Editing a nanobody against methionine sulfoxide reductase MsrB

The starting design was a 125-residue nanobody set against MsrB, a peptide methionine sulfoxide reductase from Gammaproteobacteria, with all three CDR loops touching the target.

Target sequence: MKKINENLTPEELFVLKDKGTERPFTGKFDSFFEDGIYKCKNCDAELFRSDSKYDAGCGWPSFFEAANEKAIKYKEDNSIFGRPRTEILCASCDGHLGHVFEDGPKEKTGLRYCVNSISIDFDKEKNN

Starting nanobody: QVQLVETGGGLVQAGGSLRLSCAASGRDSSLFGMAWFRQAPGTEREFVALIYYNGNTHYADSVKGRFVISRDNDKNMAYLQMNSLKSEDTAIYYCGALRPDIMPSYSDSGDYDYWGQGTQVTVSS

Backbone model:
Amino acid sequence: MKKINENLTPEELFVLKDKGTERPFTGKFDSFFEDGIYKCKNCDAELFRSDSKYDAGCGWPSFFEAANEKAIKYKEDNSIFGRPRTEILCASCDGHLGHVFEDGPKEKTGLRYCVNSISIDFDKEKNN
Amino acid sequence: QVQLVETGGGLVQAGGSLRLSCAASGRDSSLFGMAWFRQAPGTEREFVALIYYNGNTHYADSVKGRFVISRDNDKNMAYLQMNSLKSEDTAIYYCGALRPDIMPSYSDSGDYDYWGQGTQVTVSS
Repeated sequence: MKKINENLTPEELFVLKDKGTERPFTGKFDSFFEDGIYKCKNCDAELFRSDSKYDAGCGWPSFFEAANEKAIKYKEDNSIFGRPRTEILCASCDGHLGHVFEDGPKEKTGLRYCVNSISIDFDKEKNN
Repeated sequence: QVQLVETGGGLVQAGGSLRLSCAASGRDSSLFGMAWFRQAPGTEREFVALIYYNGNTHYADSVKGRFVISRDNDKNMAYLQMNSLKSEDTAIYYCGALRPDIMPSYSDSGDYDYWGQGTQVTVSS
């Protein structure tokens, strides 16, 4: 992980740095659907747009696409024996965000970016 | 600890219907997601259907349109209504509960912490 924001809490560091997973249905962005931009909690890089957020019902904020082609870094995750997954990282700072799966909306991208709510922050759009 | 118990299996003619039930007991962990998998002899467990706590569902392509998963959160029950049954639906059906400590894929059996004993479904010609 690149330069760590000195103001991160231990809980934020557990996820962003130590690759922890927050408990399902506990994050402030899980049931949150407002217009705006989701940014990395560590470095403020733009990661996801609100128009790609959908209710997957899985207990974590879910998006069907990244904000842009350079927002997300992907890495093979073999930490669970016999269960390979694809980790998603903030491409700017390498902060851990969660995982991406191929079980998302088929009429969109088919992808589900499953994101720890504590790893992101939200900027509300100014639109009237 | 969560314990899962399946009921409702049996012998049925092709084109018929069965309804499977899964009762979950134990503390709190059964609420996240409940799923059905099935296993024919000599094969791996195959994903059938998943229902999350909020009612969102996922189905295997082979059962979509024929099977309906539902749940009753107050009773900690999940149900699988199986319609238009075919001989290839013959299997032991297992109820599973998703791990709450990882972000899961819905179709991978490795993401489920608890399993029932299974109930046999046999579809005759």

Numbering runs sequentially along each chain, without an antibody scheme, and edits always refer to the binder. In CDR3, binder Met103 sat among target Thr21, Trp60, Gly98, Phe101, Cys114, Val115 and Asn116, while binder Asp108 and Asp111 formed salt bridges with target Arg83. CDR1 placed Phe32 against target Pro24, Phe25, Cys58 and Trp60, and CDR2 rested on target Gly57 and Cys58. All structures and binding effects here were computed, and would need experiments to confirm them. Each variant was compared with the baseline, the best design up to that point.

Y52E/D108Y was assessed first, and the predicted verdict was a large loss. Binder Tyr52 in CDR2 had rested on target Cys58, and binder Asp108 had paired with target Arg83. The variant could not be placed reliably, so its contacts were unknown. Losing the ring, the salt bridge or both may have been responsible.

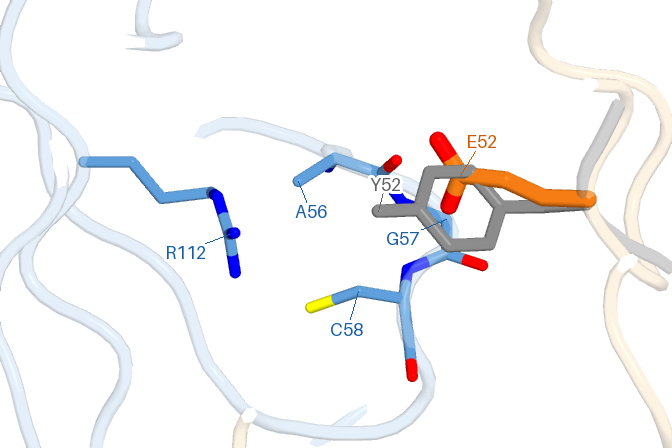
Y52E laid onto the earlier pose near target Gly57 and Cys58, with the old side chain gray, the new one orange and target residues blue. Each close-up shows one of several predicted models, with close polar atoms joined by dashes; some don't hold up in repeat predictions, and the text doesn't count them.

Modelled binding for M103L/S105P, in CDR3, was weaker than for the baseline. Binder Met103 had occupied the target's Trp60 pocket, with binder Ser105 against target Phe101. No dependable pose emerged. Branched leucine may have fitted less well than flexible methionine, or proline may have strained the loop.

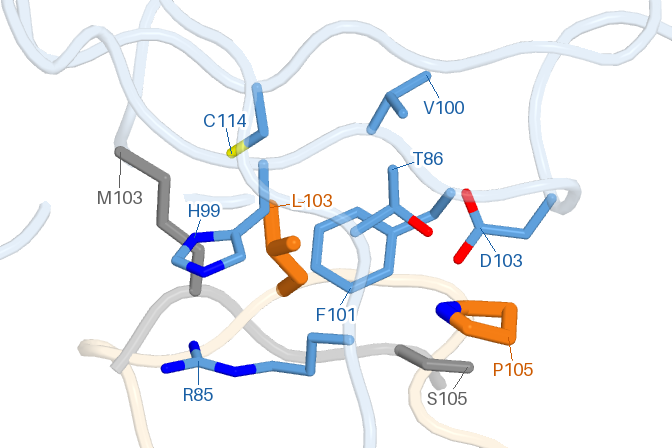
M103L/S105P laid onto the earlier pose near target Arg85, Phe101 and Cys114.

The predicted effect of H58I/D108T was that binding became neither stronger nor weaker, so the baseline stood. Binder His58 in CDR2 had only grazed target Asp103, and neither new residue held a steady contact. The salt bridge from position 108 to target Arg83 disappeared, which suggested that it was dispensable.

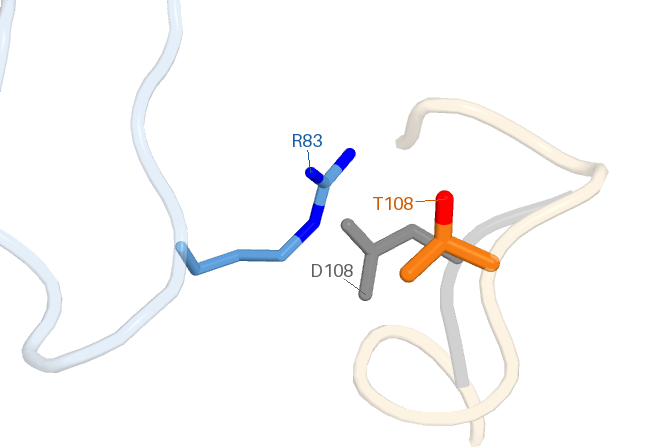
D108T beside target Arg83.

Y52F/Y106Q raised the computed affinity and became the baseline. Without its hydroxyl, the binder's ring at 52 touched target Phe25 and Gly57 as well as Cys58. Binder Gln106 in CDR3 stayed against target Asp103 and added a backbone hydrogen bond to it, while binder Asn56 settled onto target Gly57. Either edit could have supplied the gain.

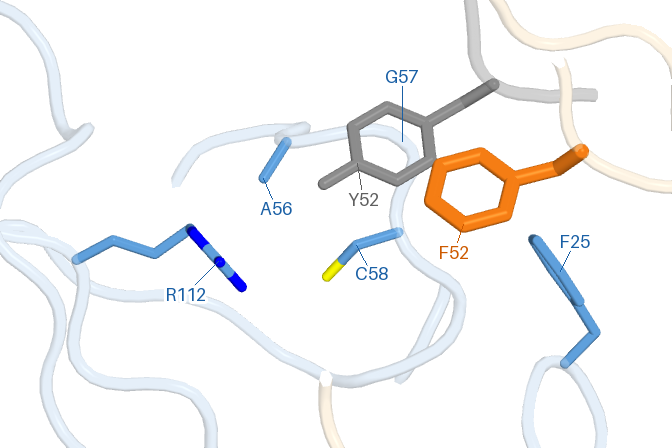
Y52F among target Phe25, Gly57 and Cys58.

For N54V/D111I, the predicted verdict was a large loss. Binder Asn54 had lain against target Phe25, and binder Asp111 had paired with target Arg83. The variant had no trustworthy pose. Isoleucine cannot form a salt bridge, so the one from 111 may have mattered more than the one from 108, although the CDR2 edit could also have been responsible.

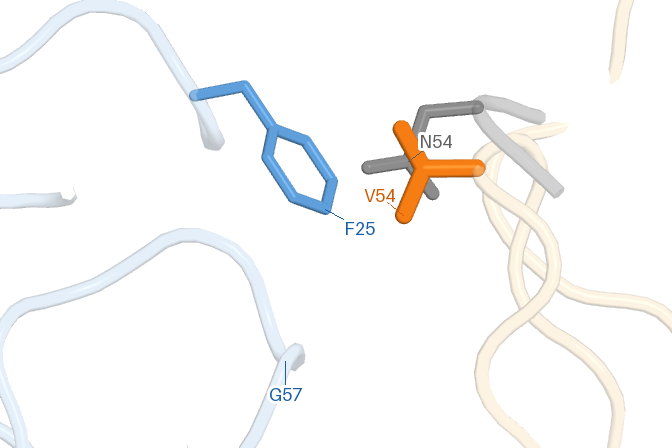
N54V near target Phe25 and Gly57.

Predicted binding strength for S105G/D108S fell below the baseline's. Binder Ser105 had hydrogen-bonded to target Arg83 and leaned on target Phe101, whereas glycine only brushed the surface. Binder Ser108 made no lasting contact. Giving up both links to target Arg83 together may have been the cost, even though binder Met103 regained a backbone hydrogen bond to target Arg85.

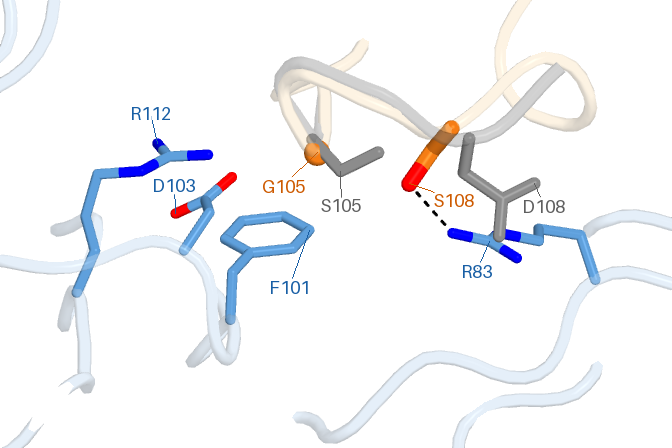
S105G/D108S with target Arg83, Phe101, Asp103 and Arg112.

The expected effect of Q106L/G110R was stronger binding, and both edits were carried forward. Binder Leu106 kept the backbone hydrogen bond to target Asp103 and also reached target Arg112. Binder Arg110 lay against target Arg83, which glycine had scarcely touched, and the backbone bond from binder Met103 to target Arg85 returned. The added contact plausibly outweighed repulsion between the neighbouring positive charges.

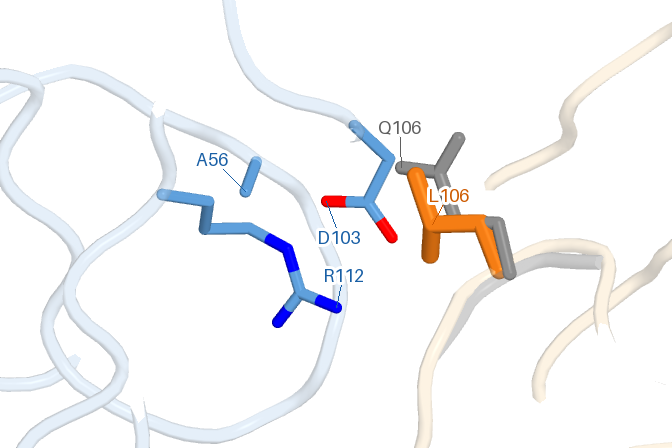
Q106L near target Ala56, Asp103 and Arg112.

Y53L/L106I lowered the modelled affinity. Binder position 53 in CDR2 touched target Phe25 with either side chain. Binder Ile106 held on to target Asp103 but lost target Arg112, perhaps because isoleucine branches nearer the backbone than leucine and carries less bulk at its tip. Removing the ring at 53 may also have contributed.

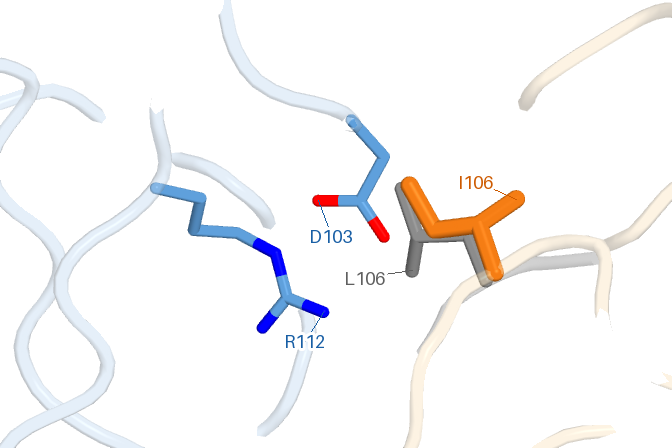
L106I beside target Asp103 and Arg112.

The computed verdict on S105R/D111A was a loss. Binder Arg105 hydrogen-bonded to the backbone of target Pro84, where serine had bonded to target Arg83. Binder Ala111 could not keep its salt bridge to that arginine, and binder Asp108 let go too. Binder Asp113 and Arg110 formed new bonds to it, but the rearrangement apparently did not compensate.

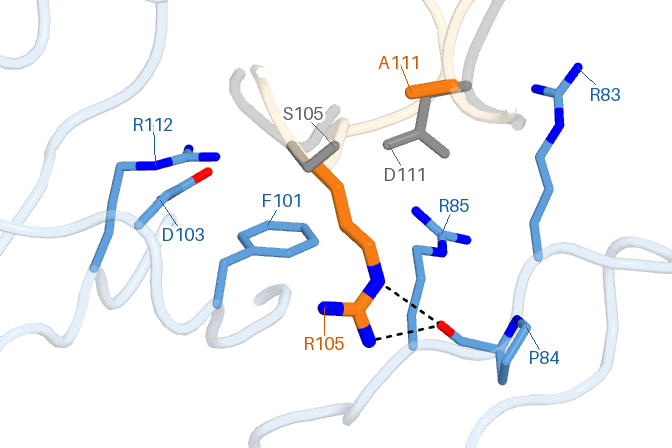
S105R/D111A with target Arg83, Pro84 and Phe101.

With F32S/N56D, predicted binding was weaker than for the baseline. Binder Phe32 had covered target Pro24, Phe25 and Trp60, while serine reached only the proline. Binder Asp56 still touched target Gly57 but brought a negative charge close to target Asp55. Both lost aromatic packing and repulsion were plausible causes.

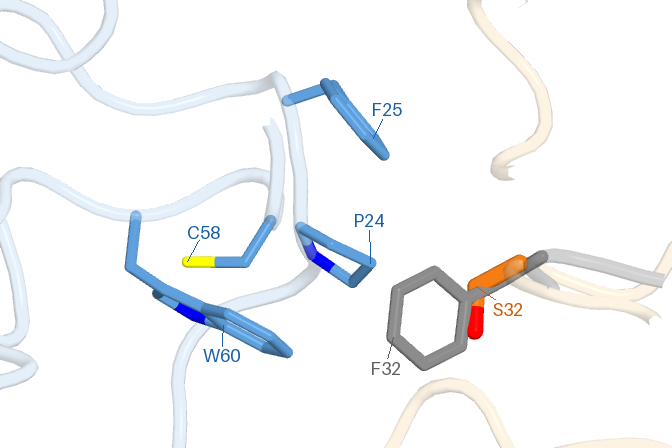
F32S with target Pro24, Phe25, Cys58 and Trp60.

The predicted effect of D101L/M103E was much weaker binding. Binder Asp101 had only skimmed target Thr21, and leucine found no steady partner. Binder Glu103 stayed in the pocket, hydrogen-bonding to target Thr21 and His99 and pairing with target Arg85, but lost target Gly98, Val115 and Asn116. Binder Ser105 and Asp108 also lost their bonds to target Arg83. Burying a charge probably cost more than the new polar bonds repaid.

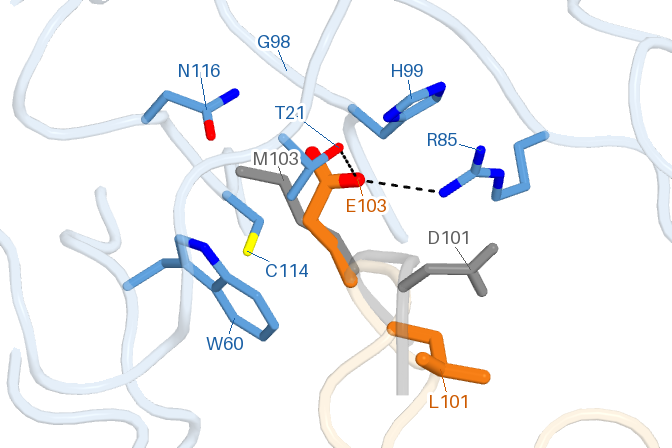
D101L/M103E with target Thr21, Trp60, Arg85 and His99.

I102V/S105G/S107T raised the predicted affinity and became the baseline. Binder Val102 rested on target Ile80 as isoleucine had, binder Gly105 gave up the hydrogen bond to target Arg83, and binder Thr107 just reached target Asp103. Binder Arg99 gained contact with target Ile80, while binder His58 lost a hydrogen bond to target Ala56. These contacts did not explain the gain. S105G had also appeared in a losing variant, so its value may have depended on the accompanying edits.

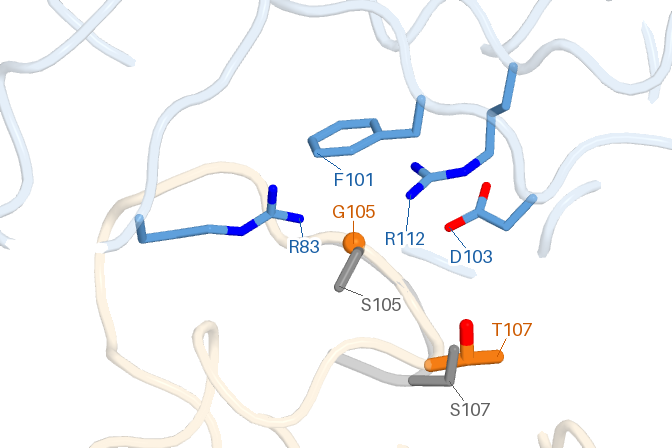
S105G/S107T near target Arg83, Phe101, Asp103 and Arg112.

For F32Y/N56Y/R99L/L106F, the computed verdict was a gain, and all four edits were kept. Binder Tyr32 retained the old packing and added a hydrogen bond to the backbone of target Cys58. Binder Tyr56 spread over target Asp55, Ala56 and Gly57, its hydrogen bond moving from the backbone of Gly57 to that of Asp55. Binder Phe106 added target Ala56 and Cys58 to leucine's contacts, and binder His58 bonded to target Ala56 again. Broader aromatic cover of this loop probably outweighed the departure of binder Leu99 from target Ile80 and of binder Asp108 from target Arg83.

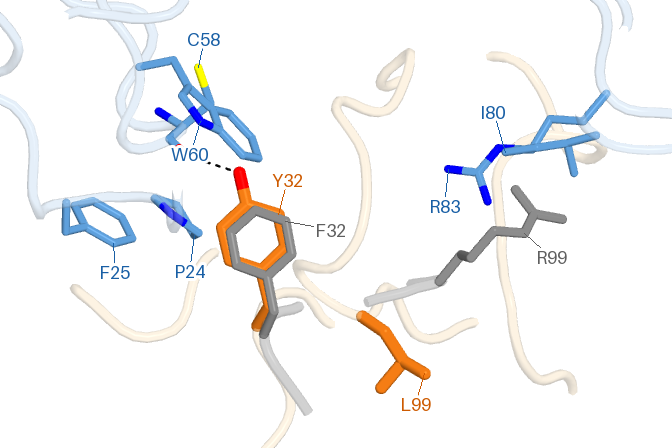
F32Y/R99L with target Pro24, Phe25, Cys58, Trp60 and Ile80.

Modelled binding for F106Y/R110G was far weaker than for the baseline. Binder Tyr106 kept target Asp103 and Arg112 but lost target Ala56 and Cys58, as though the hydroxyl did not fit there. Binder Gly110 gave up arginine's contact with target Pro84, and binder Asp111 lost its salt bridge to target Arg83. The two edits' shares could not be separated.

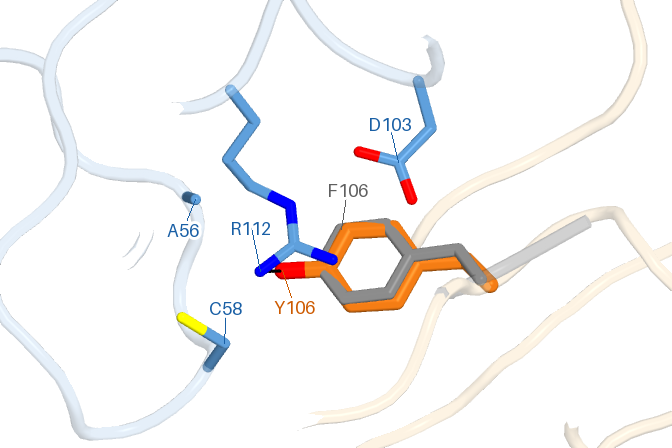
F106Y among target Ala56, Cys58, Asp103 and Arg112.

The expected effect of F52Y/V102G was weaker binding. Binder Tyr52 touched target Gly57 and Cys58 as phenylalanine had, but binder His58 and Phe106 lost packing on that loop, possibly through crowding by the hydroxyl. Binder Val102 had leaned on target Ile80 and Arg85, whereas glycine made only glancing contacts.

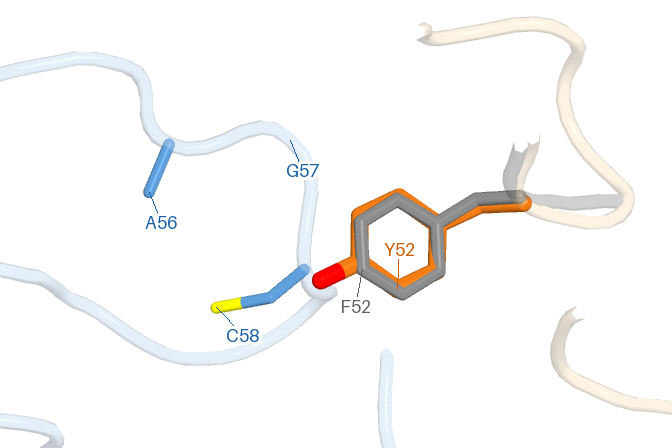
F52Y beside target Ala56, Gly57 and Cys58.

M103P/P104G/G105Y sharply lowered the computed affinity. Binder Pro103 still met target Thr21, Trp60 and Phe101 but missed the rest of the pocket, and binder Gly104 lost proline's contact with target Trp60. Binder Tyr105 gained packing and a hydrogen bond at target Glu102, while binder Tyr56 slipped off target Asp55 and Ala56. An underfilled pocket and a reshaped loop were the likely causes.

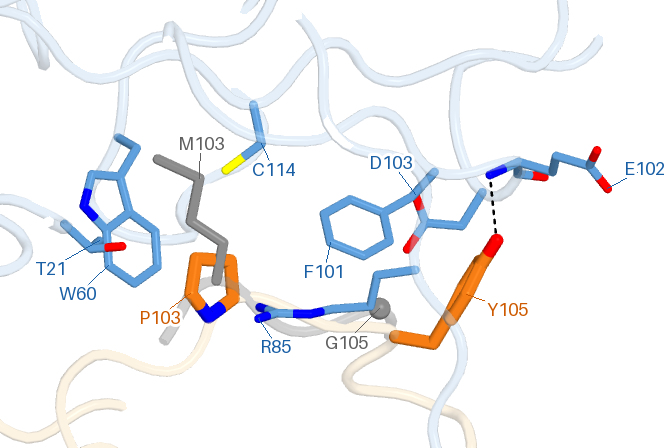
M103P/G105Y with target Thr21, Trp60, Phe101 and Glu102.

The best design overall was the baseline reached with F32Y/N56Y/R99L/L106F. It differed from the start by F32Y/Y52F/N56Y/R99L/I102V/S105G/Y106F/S107T/G110R, had a confidently modelled interface, and was predicted to bind far better.

Final nanobody: QVQLVETGGGLVQAGGSLRLSCAASGRDSSLYGMAWFRQAPGTEREFVALIFYNGYTHYADSVKGRFVISRDNDKNMAYLQMNSLKSEDTAIYYCGALLPDVMPGFTDSRDYDYWGQGTQVTVSS

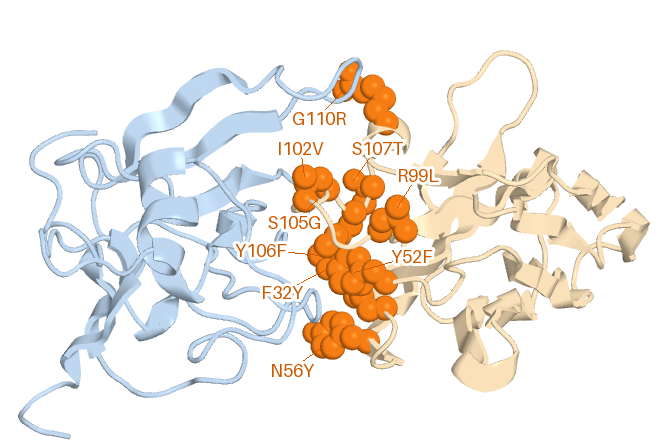
The final complex, with the target pale blue, the binder pale orange and side chains that differ from the start as orange spheres.

Taken together, the predictions favored a binder that filled the target's Trp60 pocket with a long, flexible, uncharged side chain. Binder Met103 did this, flanked by a small hydrophobic residue at 102 and proline at 104. Around it they favored aromatic rings: binder Tyr32 over target Pro24, Phe25 and Trp60, and binder Phe52, Tyr56 and Phe106 along the target loop from Asp55 to Cys58. Tyrosine appeared to suit positions where it could bond to the target backbone, and phenylalanine those where packing mattered most. Target Arg83 seemed best served by an acidic partner at binder 111, joined in the final design by binder Asp113, while the salt bridge from binder 108 appeared expendable.

Because edits always came in groups, these preferences remained inferences. On that footing, the predictions argued against leucine, glutamate or proline at binder 103, against shrinking 32 to serine or 102 to glycine, against a hydroxyl on the rings at 52 and 106, against removing the charge at 111, and against placing an acid beside target Asp55.